Mutating a minibinder against an ArsR family regulator

An arginine on one of the target's helices stood out at this site, with the starting binder's side chains gathered around it. The target was an ArsR family transcriptional regulator from Nitrososphaerota, possibly just one domain of it, and the binder had 72 residues. All structures and binding effects here were computed, and none was measured.

Target sequence: MLLQANAVFERMQENILSDEITRLFKEKDFIELNECWLLINHRETMKRILRCYGDQVKREILTTVSETPMTISKIIEKTGFPTSTIYREVDELVADGLLFRSGYSKSAKKTAVKLMALIQNMKVEIDGNHISVLVKTNNAYNDVFGI

Starting binder: DDKKFDRRLSRVLKLALKALDLYEAGDPRVKKVLKKARKAIKRLSQAGKRGGKYARLFSVGADALAAKVAQQ

Backbone model:
């Protein structure tokens, strides 16, 4: 459990990721369940996830790159949102740790970073007075974990 | 495409966030917000479309044990 989380942190550092996501995993505010599902215990992490996915623009971006990493220009093309909007929202999502750099696209003139969502699937449950957020990390993370 | 589902999903997630904030503050309004969230979840489940990308990514439930539905 802890070793798998540390492996994720080490590889995310390689992607020039936000220190925020690294800190959240070090605080161990999740419980690994069977089948690669994590129960998020940390209130600020839960709120960050709900806030980002509750925002329509952020949710569209995250959903667009949930299975396939894409450059910002491809995200603009796929979502149809204005360029300035996508740059701002992507920057916020990377800072929040919900987007990570997953490869790059190279053309004759330029190299562009591809982005991918950390979360593949999400469950939100309300049971009495309790709210539970469960996440399944992207398959790229599963490959890193050796799964 | 699934604009109704998308709007209802946004409402559920925003109500959940508000409930977490109120709970953390010890604010008694949390009970009313959770009631609204449960109603919003019922409306989300009544949305006519299935199989959209959001339906594959999200499972939202009220007064239920952890469900396997969103895994499939």
């Amino acid at each position: 459990m802890l070793l798998q989380a540390n492996a994720v942190f080490e590889r995310m550092q390689e992607n020039i990721l936000s220190d925020e996501i690294t800190r959240l995993f070090k605080e161990k505010d999740f419980i690994e369940l069977n089948e690669c599902w994590l129960l998020i215990n940390h209130r600020e992490t839960m709120k960050r996830i709900l806030r980002c996915y509750g925002d329509q623009v952020k949710r569209e971006i995250l959903t667009t790159v949930s299975e396939t990493p894409m450059t910002i220009s491809k995200i603009i093309e796929k979502t149809g949102f204005p360029t300035s909007t996508i740059y701002r929202e992507v920057d916020e999502l990377v800072a929040d740790g919900l987007l990570f750099r997953s490869g790059y696209s190279k053309s004759a003139k330029k190299t562009a970073v591809k982005l991918m969502a950390l979360i593949q699937n999400m469950k939100v449950e309300i049971d009495g007075n309790h709210i539970s957020v469960l996440v399944k990390t992207n398959n790229a993370y599963n490959d890193v974990f050796g799964i | 495409d699934d604009k109704k589902f998308d709007r209802r999903l946004s409402r559920v997630l925003k109500l959940a966030l508000k409930a977490l904030d109120l709970y953390e503050a010890g604010d008694p309004r949390v009970k009313k917000v959770l009631k609204k969230a449960r109603k919003a979840i019922k409306r989300l489940s009544q949305a006519g479309k299935r199989g959209g990308k959001y339906a594959r990514l999200f499972s939202v439930g009220a007064d239920a044990l952890a469900a396997k539905v969103a895994q499939q």

That arginine was R59. The binder's first helix ran past it and across target L50 and K47, while the binder's short strand paired with the target strand at M122, V124 and I126. Each variant was made from the best design so far and compared with it.

The first variant combined L17->Y and V60->W, and in their presence predicted binding was diminished. On the first helix, Y17 lay against target K47, L50 and R51, as leucine had. On the strand, W60 only grazed target V124, where valine had packed, and binder L13, L20 and L57 each lost some packing. The larger rings may have fitted poorly, though neither can be blamed alone. Both were dropped.

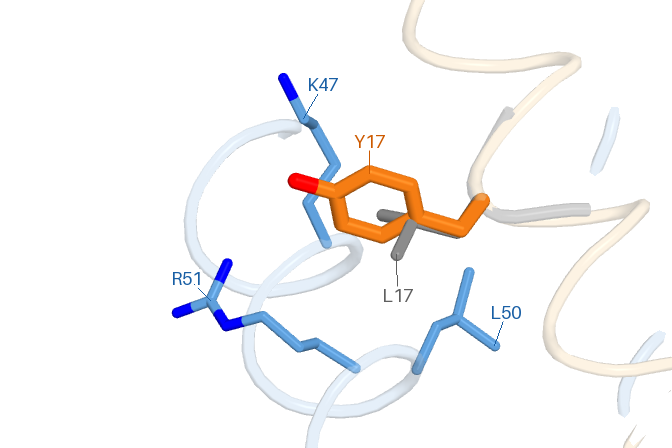
L17->Y beside target K47, L50 and R51, with the old side chain gray, the new one orange and target residues blue. Dashes in these pictures mark polar contacts in a single prediction; the text follows the consensus of the predictions, so the two can differ.

The effect of E24->D on predicted binding was positive. Near the end of the first helix, glutamate had formed a salt bridge with target K47. Aspartate kept it and also paired with and packed against target R43, which binder Y23 ceased to pack on. Target E44 remained an unfavorably close like charge. The shorter side chain probably placed its carboxylate better between the basic residues, and D24 was carried forward.

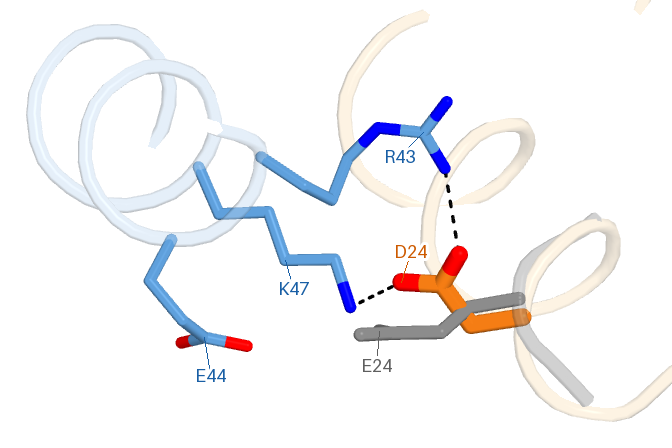
E24->D with target R43, E44 and K47.

With L34->I in the second helix, the binder was expected to bind about equally well. Leucine had rested on target N129 and I131, while isoleucine reached only N129, suggesting that this contact with I131 mattered little. Leucine stayed.

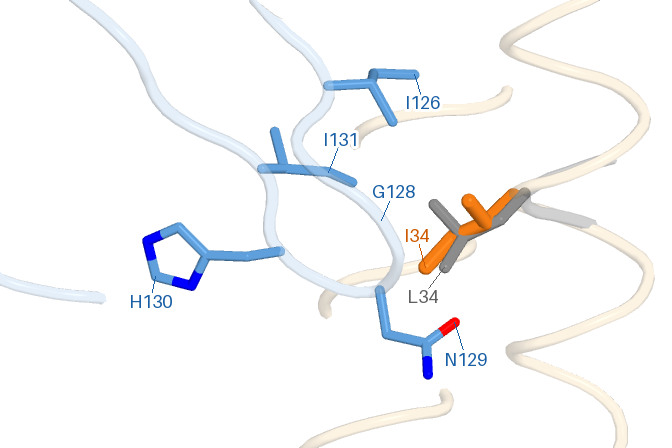
L34->I near target N129 and I131.

L57->Q, in the third helix, made the binder bind no differently in the prediction. Packing on target T63 gave way to hydrogen bonds with T63 and the backbone of target Q120, while the backbone bond to target M122 survived. The exchange seemed an even one and was not kept.

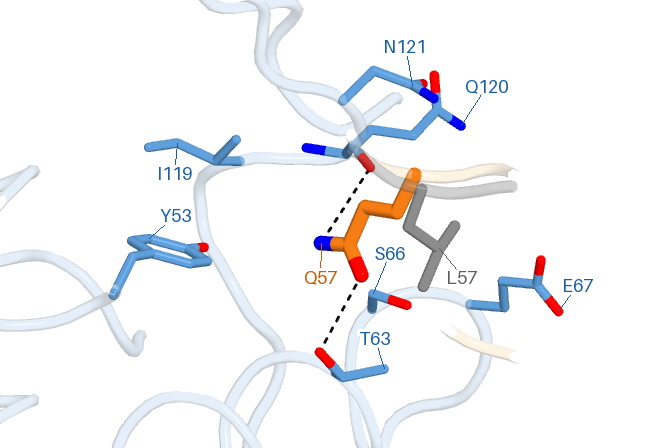
L57->Q near target T63 and Q120.

In the presence of L20->T, modelled binding appeared essentially unaffected. From the first helix, leucine had covered target R43, M46, K47 and I131, whereas the smaller threonine met only K47. New packing by binder Y23 on target H130, and by binder L34 and R38 on target I126, may have compensated. L20 was retained.

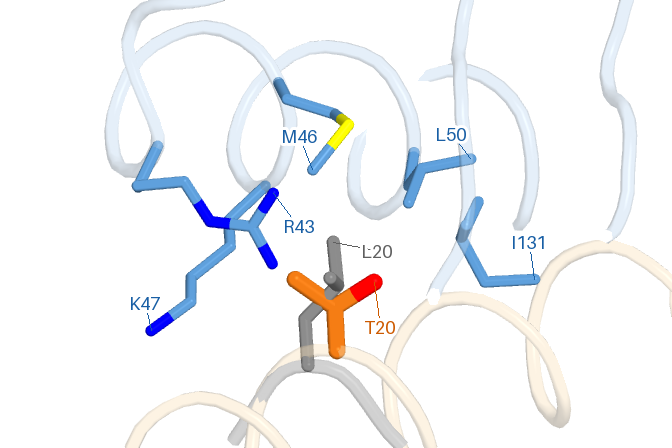
L20->T with target R43, M46, K47 and I131.

The computed effect of D24->W on binding was negative. Tryptophan lay against target R43, M46 and K47 but could not replace aspartate's salt bridges, and binder L20 shifted from R43 and K47 toward target L50. This basic patch apparently favored a negative charge over a broad ring, so D24 stayed.

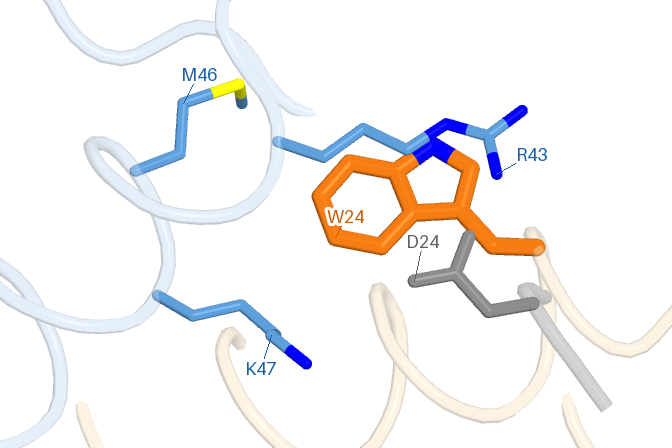
D24->W against target R43, M46 and K47.

Given K53->I in the third helix, the binder was predicted to bind about as well as before. A salt bridge with target E60 was replaced by packing on target T63, and binder Y54 lost its hydrogen bond to E60. Surface salt bridges compete with water, which may explain the tolerance. The mutation was set aside.

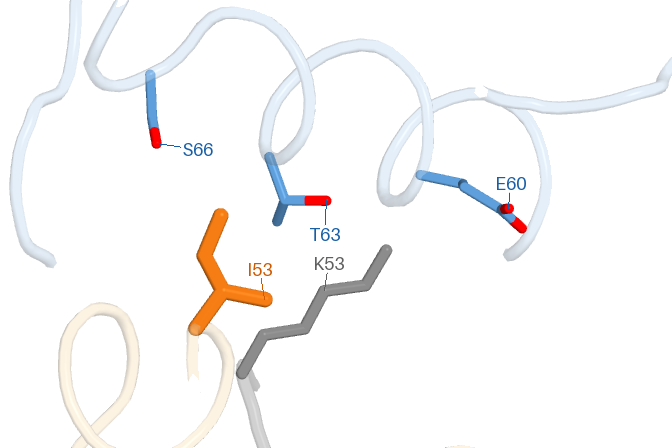
K53->I near target E60 and T63.

Y23->I left the binder's predicted binding much the same. Late in the first helix, tyrosine had only brushed target R43, and isoleucine only brushed R43 and target N129. There was probably little to lose here, and tyrosine remained.

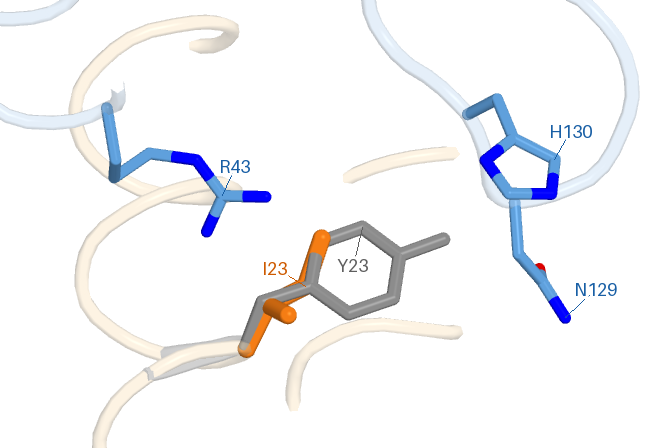
Y23->I near target R43 and N129.

With A62->R present, computed binding appeared unchanged. In the loop after the strand, both residues made only glancing contact with target I126 and D127, so arginine formed no salt bridge with that aspartate. Elsewhere, gains such as a salt bridge from binder D63 to target K123 came with the loss of binder D6's hydrogen bond to target Q56. Alanine was kept.

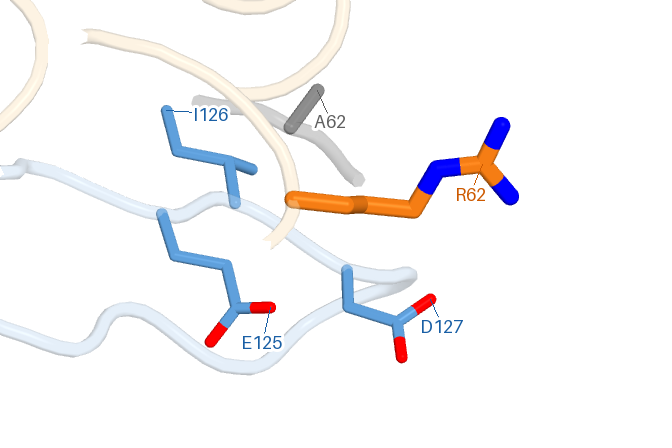
A62->R near target I126 and D127, with the old binder laid onto the new pose.

The predicted effect of S59->N on binding was neutral. Both residues packed on target K123 and made backbone hydrogen bonds with target M122 and V124. Strand pairing uses main-chain atoms, which likely made this swap harmless. Serine stayed.

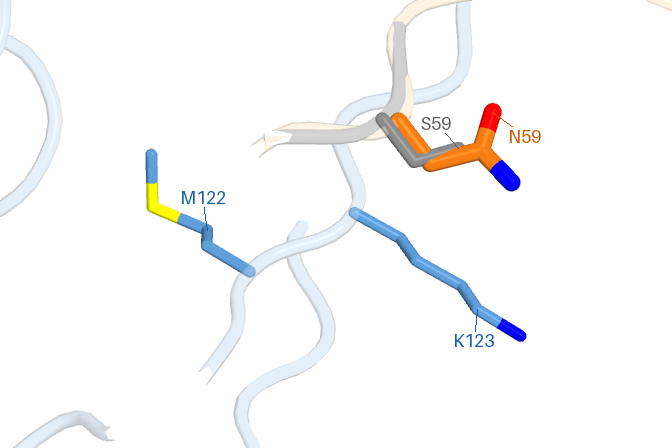
S59->N beside target M122 and K123.

With L9->Y in the first helix, the binder was expected to bind about equally well. Tyrosine leaned on target R59 just as leucine had. Binder S10 gained a hydrogen bond to the backbone of target G54, while binder D6 lost its bond to target Q56 and binder S59 its packing on target K123. The ring was not adopted.

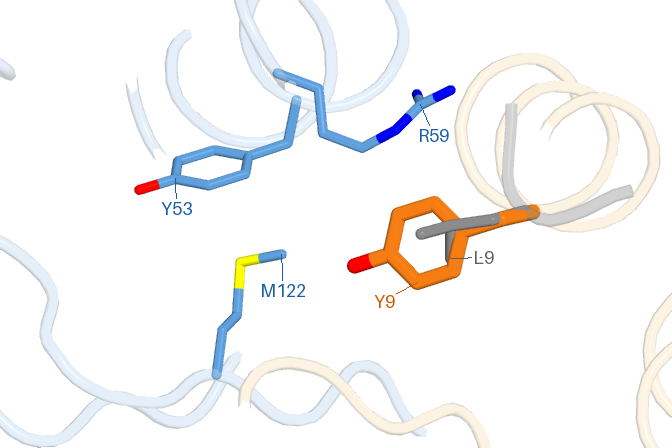
L9->Y near target Y53, R59 and M122.

D6->S and Y54->Q together made the binder bind better in the prediction. Early in the first helix, serine gave up aspartate's salt bridge with target R59 and its bond to target Q56, but hydrogen-bonded to R59. In the third helix, glutamine lost tyrosine's packing on target T63, kept the packing on R59 and the bond to target E60, and added a hydrogen bond to R59. Binder S10 and K53 also gained bonds to the target backbone. Neutral polar groups may have fitted around the arginine better, although neither mutation was tested alone. Both were carried forward.

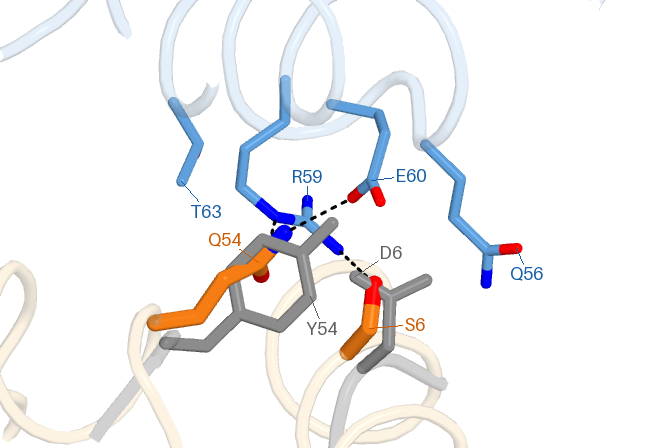
D6->S and Y54->Q around target Q56, R59, E60 and T63.

In the presence of S10->Q, predicted binding appeared unaffected. This first-helix position still hydrogen-bonded to target R59, while its bond to the target backbone moved from G54 to Q56. Binder F58 and V60 lost some packing, perhaps offset by gains that included a salt bridge from binder R56 to target E67. S10 remained.

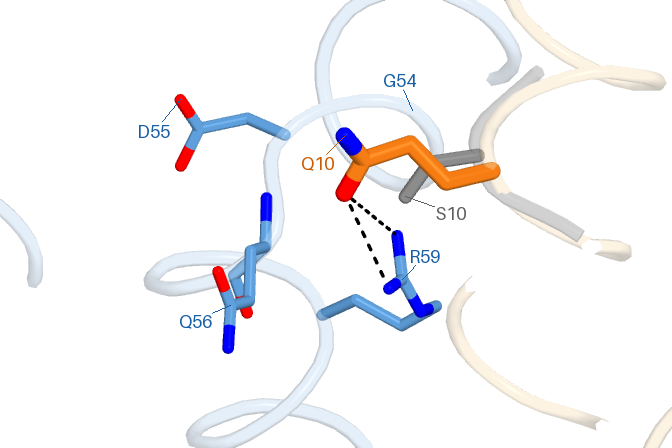
S10->Q near target G54, Q56 and R59.

The modelled effect of F58->Y on binding was positive. At the start of the binder's strand, the ring still nestled against target Y53, R59 and M122, and its new hydroxyl hydrogen-bonded to target T63. Binder L57 stopped packing on T63, and binder K53 gained a salt bridge with target E67. Adding a polar bond while preserving the ring's fit plausibly explained the gain, and Y58 joined the best design so far.

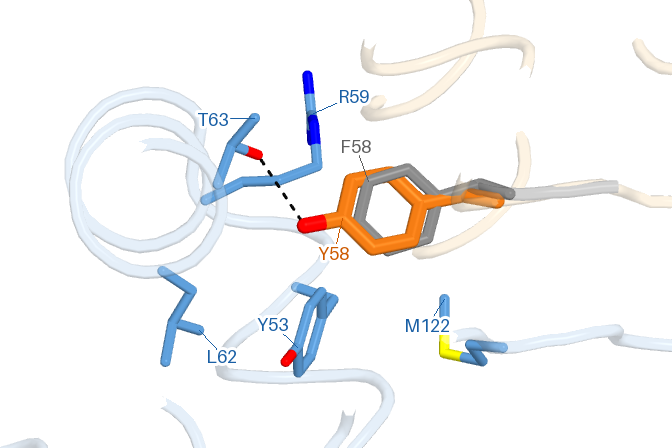
F58->Y among target Y53, R59, T63 and M122.

With both L65->E and A66->P in the fourth helix, the binder was predicted to bind about equally well. The old residues had made backbone hydrogen bonds to target E125, with L65 packing on E125 and A66 on target L134. Neither replacement held a steady contact. New contacts elsewhere, including a hydrogen bond from binder D63 to the backbone of target G128, may have compensated. The pair was not kept.

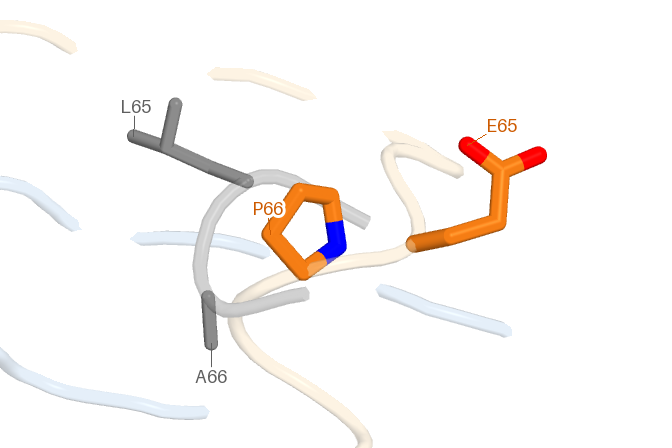
L65->E and A66->P, with the old binder laid onto the new pose and no target residue close enough to draw.

L65->F alone made no real difference to predicted binding. Phenylalanine scarcely reached target E125, losing leucine's packing and backbone bond, which again suggested that these contacts were dispensable. Leucine stayed.

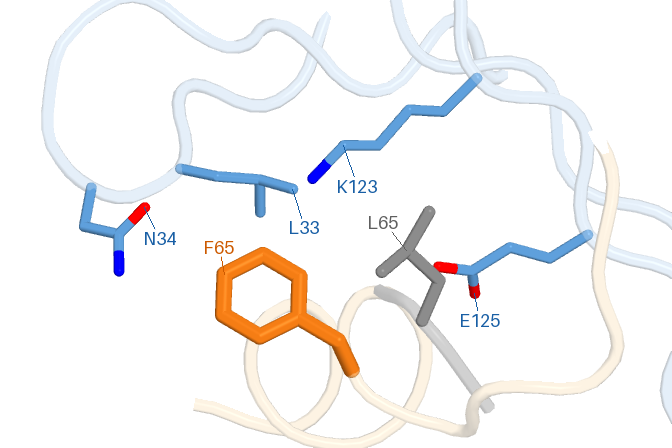
L65->F near target K123 and E125.

The best design overall carried D6->S, E24->D, Y54->Q and F58->Y. It was predicted to bind far better than the starting binder, and its modelled interface was a confident one.

Final binder: DDKKFSRRLSRVLKLALKALDLYDAGDPRVKKVLKKARKAIKRLSQAGKRGGKQARLYSVGADALAAKVAQQ

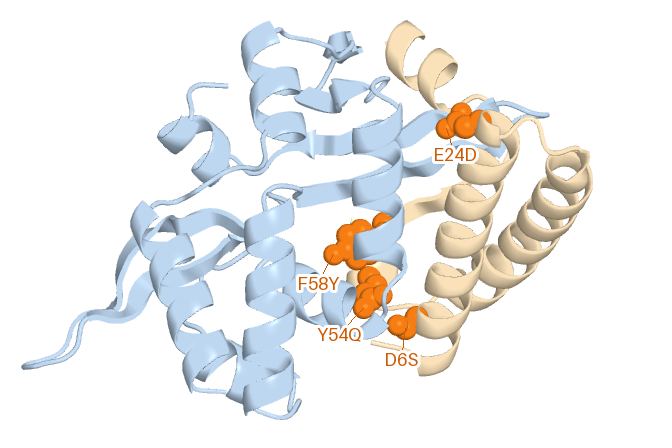
The whole final complex, with the target pale blue, the binder pale orange and the side chains that differ from the start as orange spheres.

The predictions favored a short acidic side chain at binder position 24, facing target R43 and K47, and a tyrosine at 58, packed against target Y53, R59 and M122 with its hydroxyl toward T63. Around target R59, they favored serine at binder position 6 and glutamine at 54, taken as a pair. Beneath these sat a foundation that persisted from start to finish: binder L13, A16, L17 and L20 lay along the target's helical face, and the backbone of binder residues 57, 59 and 61 paired with target M122, V124 and I126.

The predictions argued against tryptophan at binder position 24, and against combining large rings at 17 and 60. The substitutions tried at binder positions 9, 10, 20, 23, 34, 53, 57, 59, 62, 65 and 66 were tolerated without benefit. Overall, the modelled target rewarded well-placed charges and hydrogen bonds more than added bulk.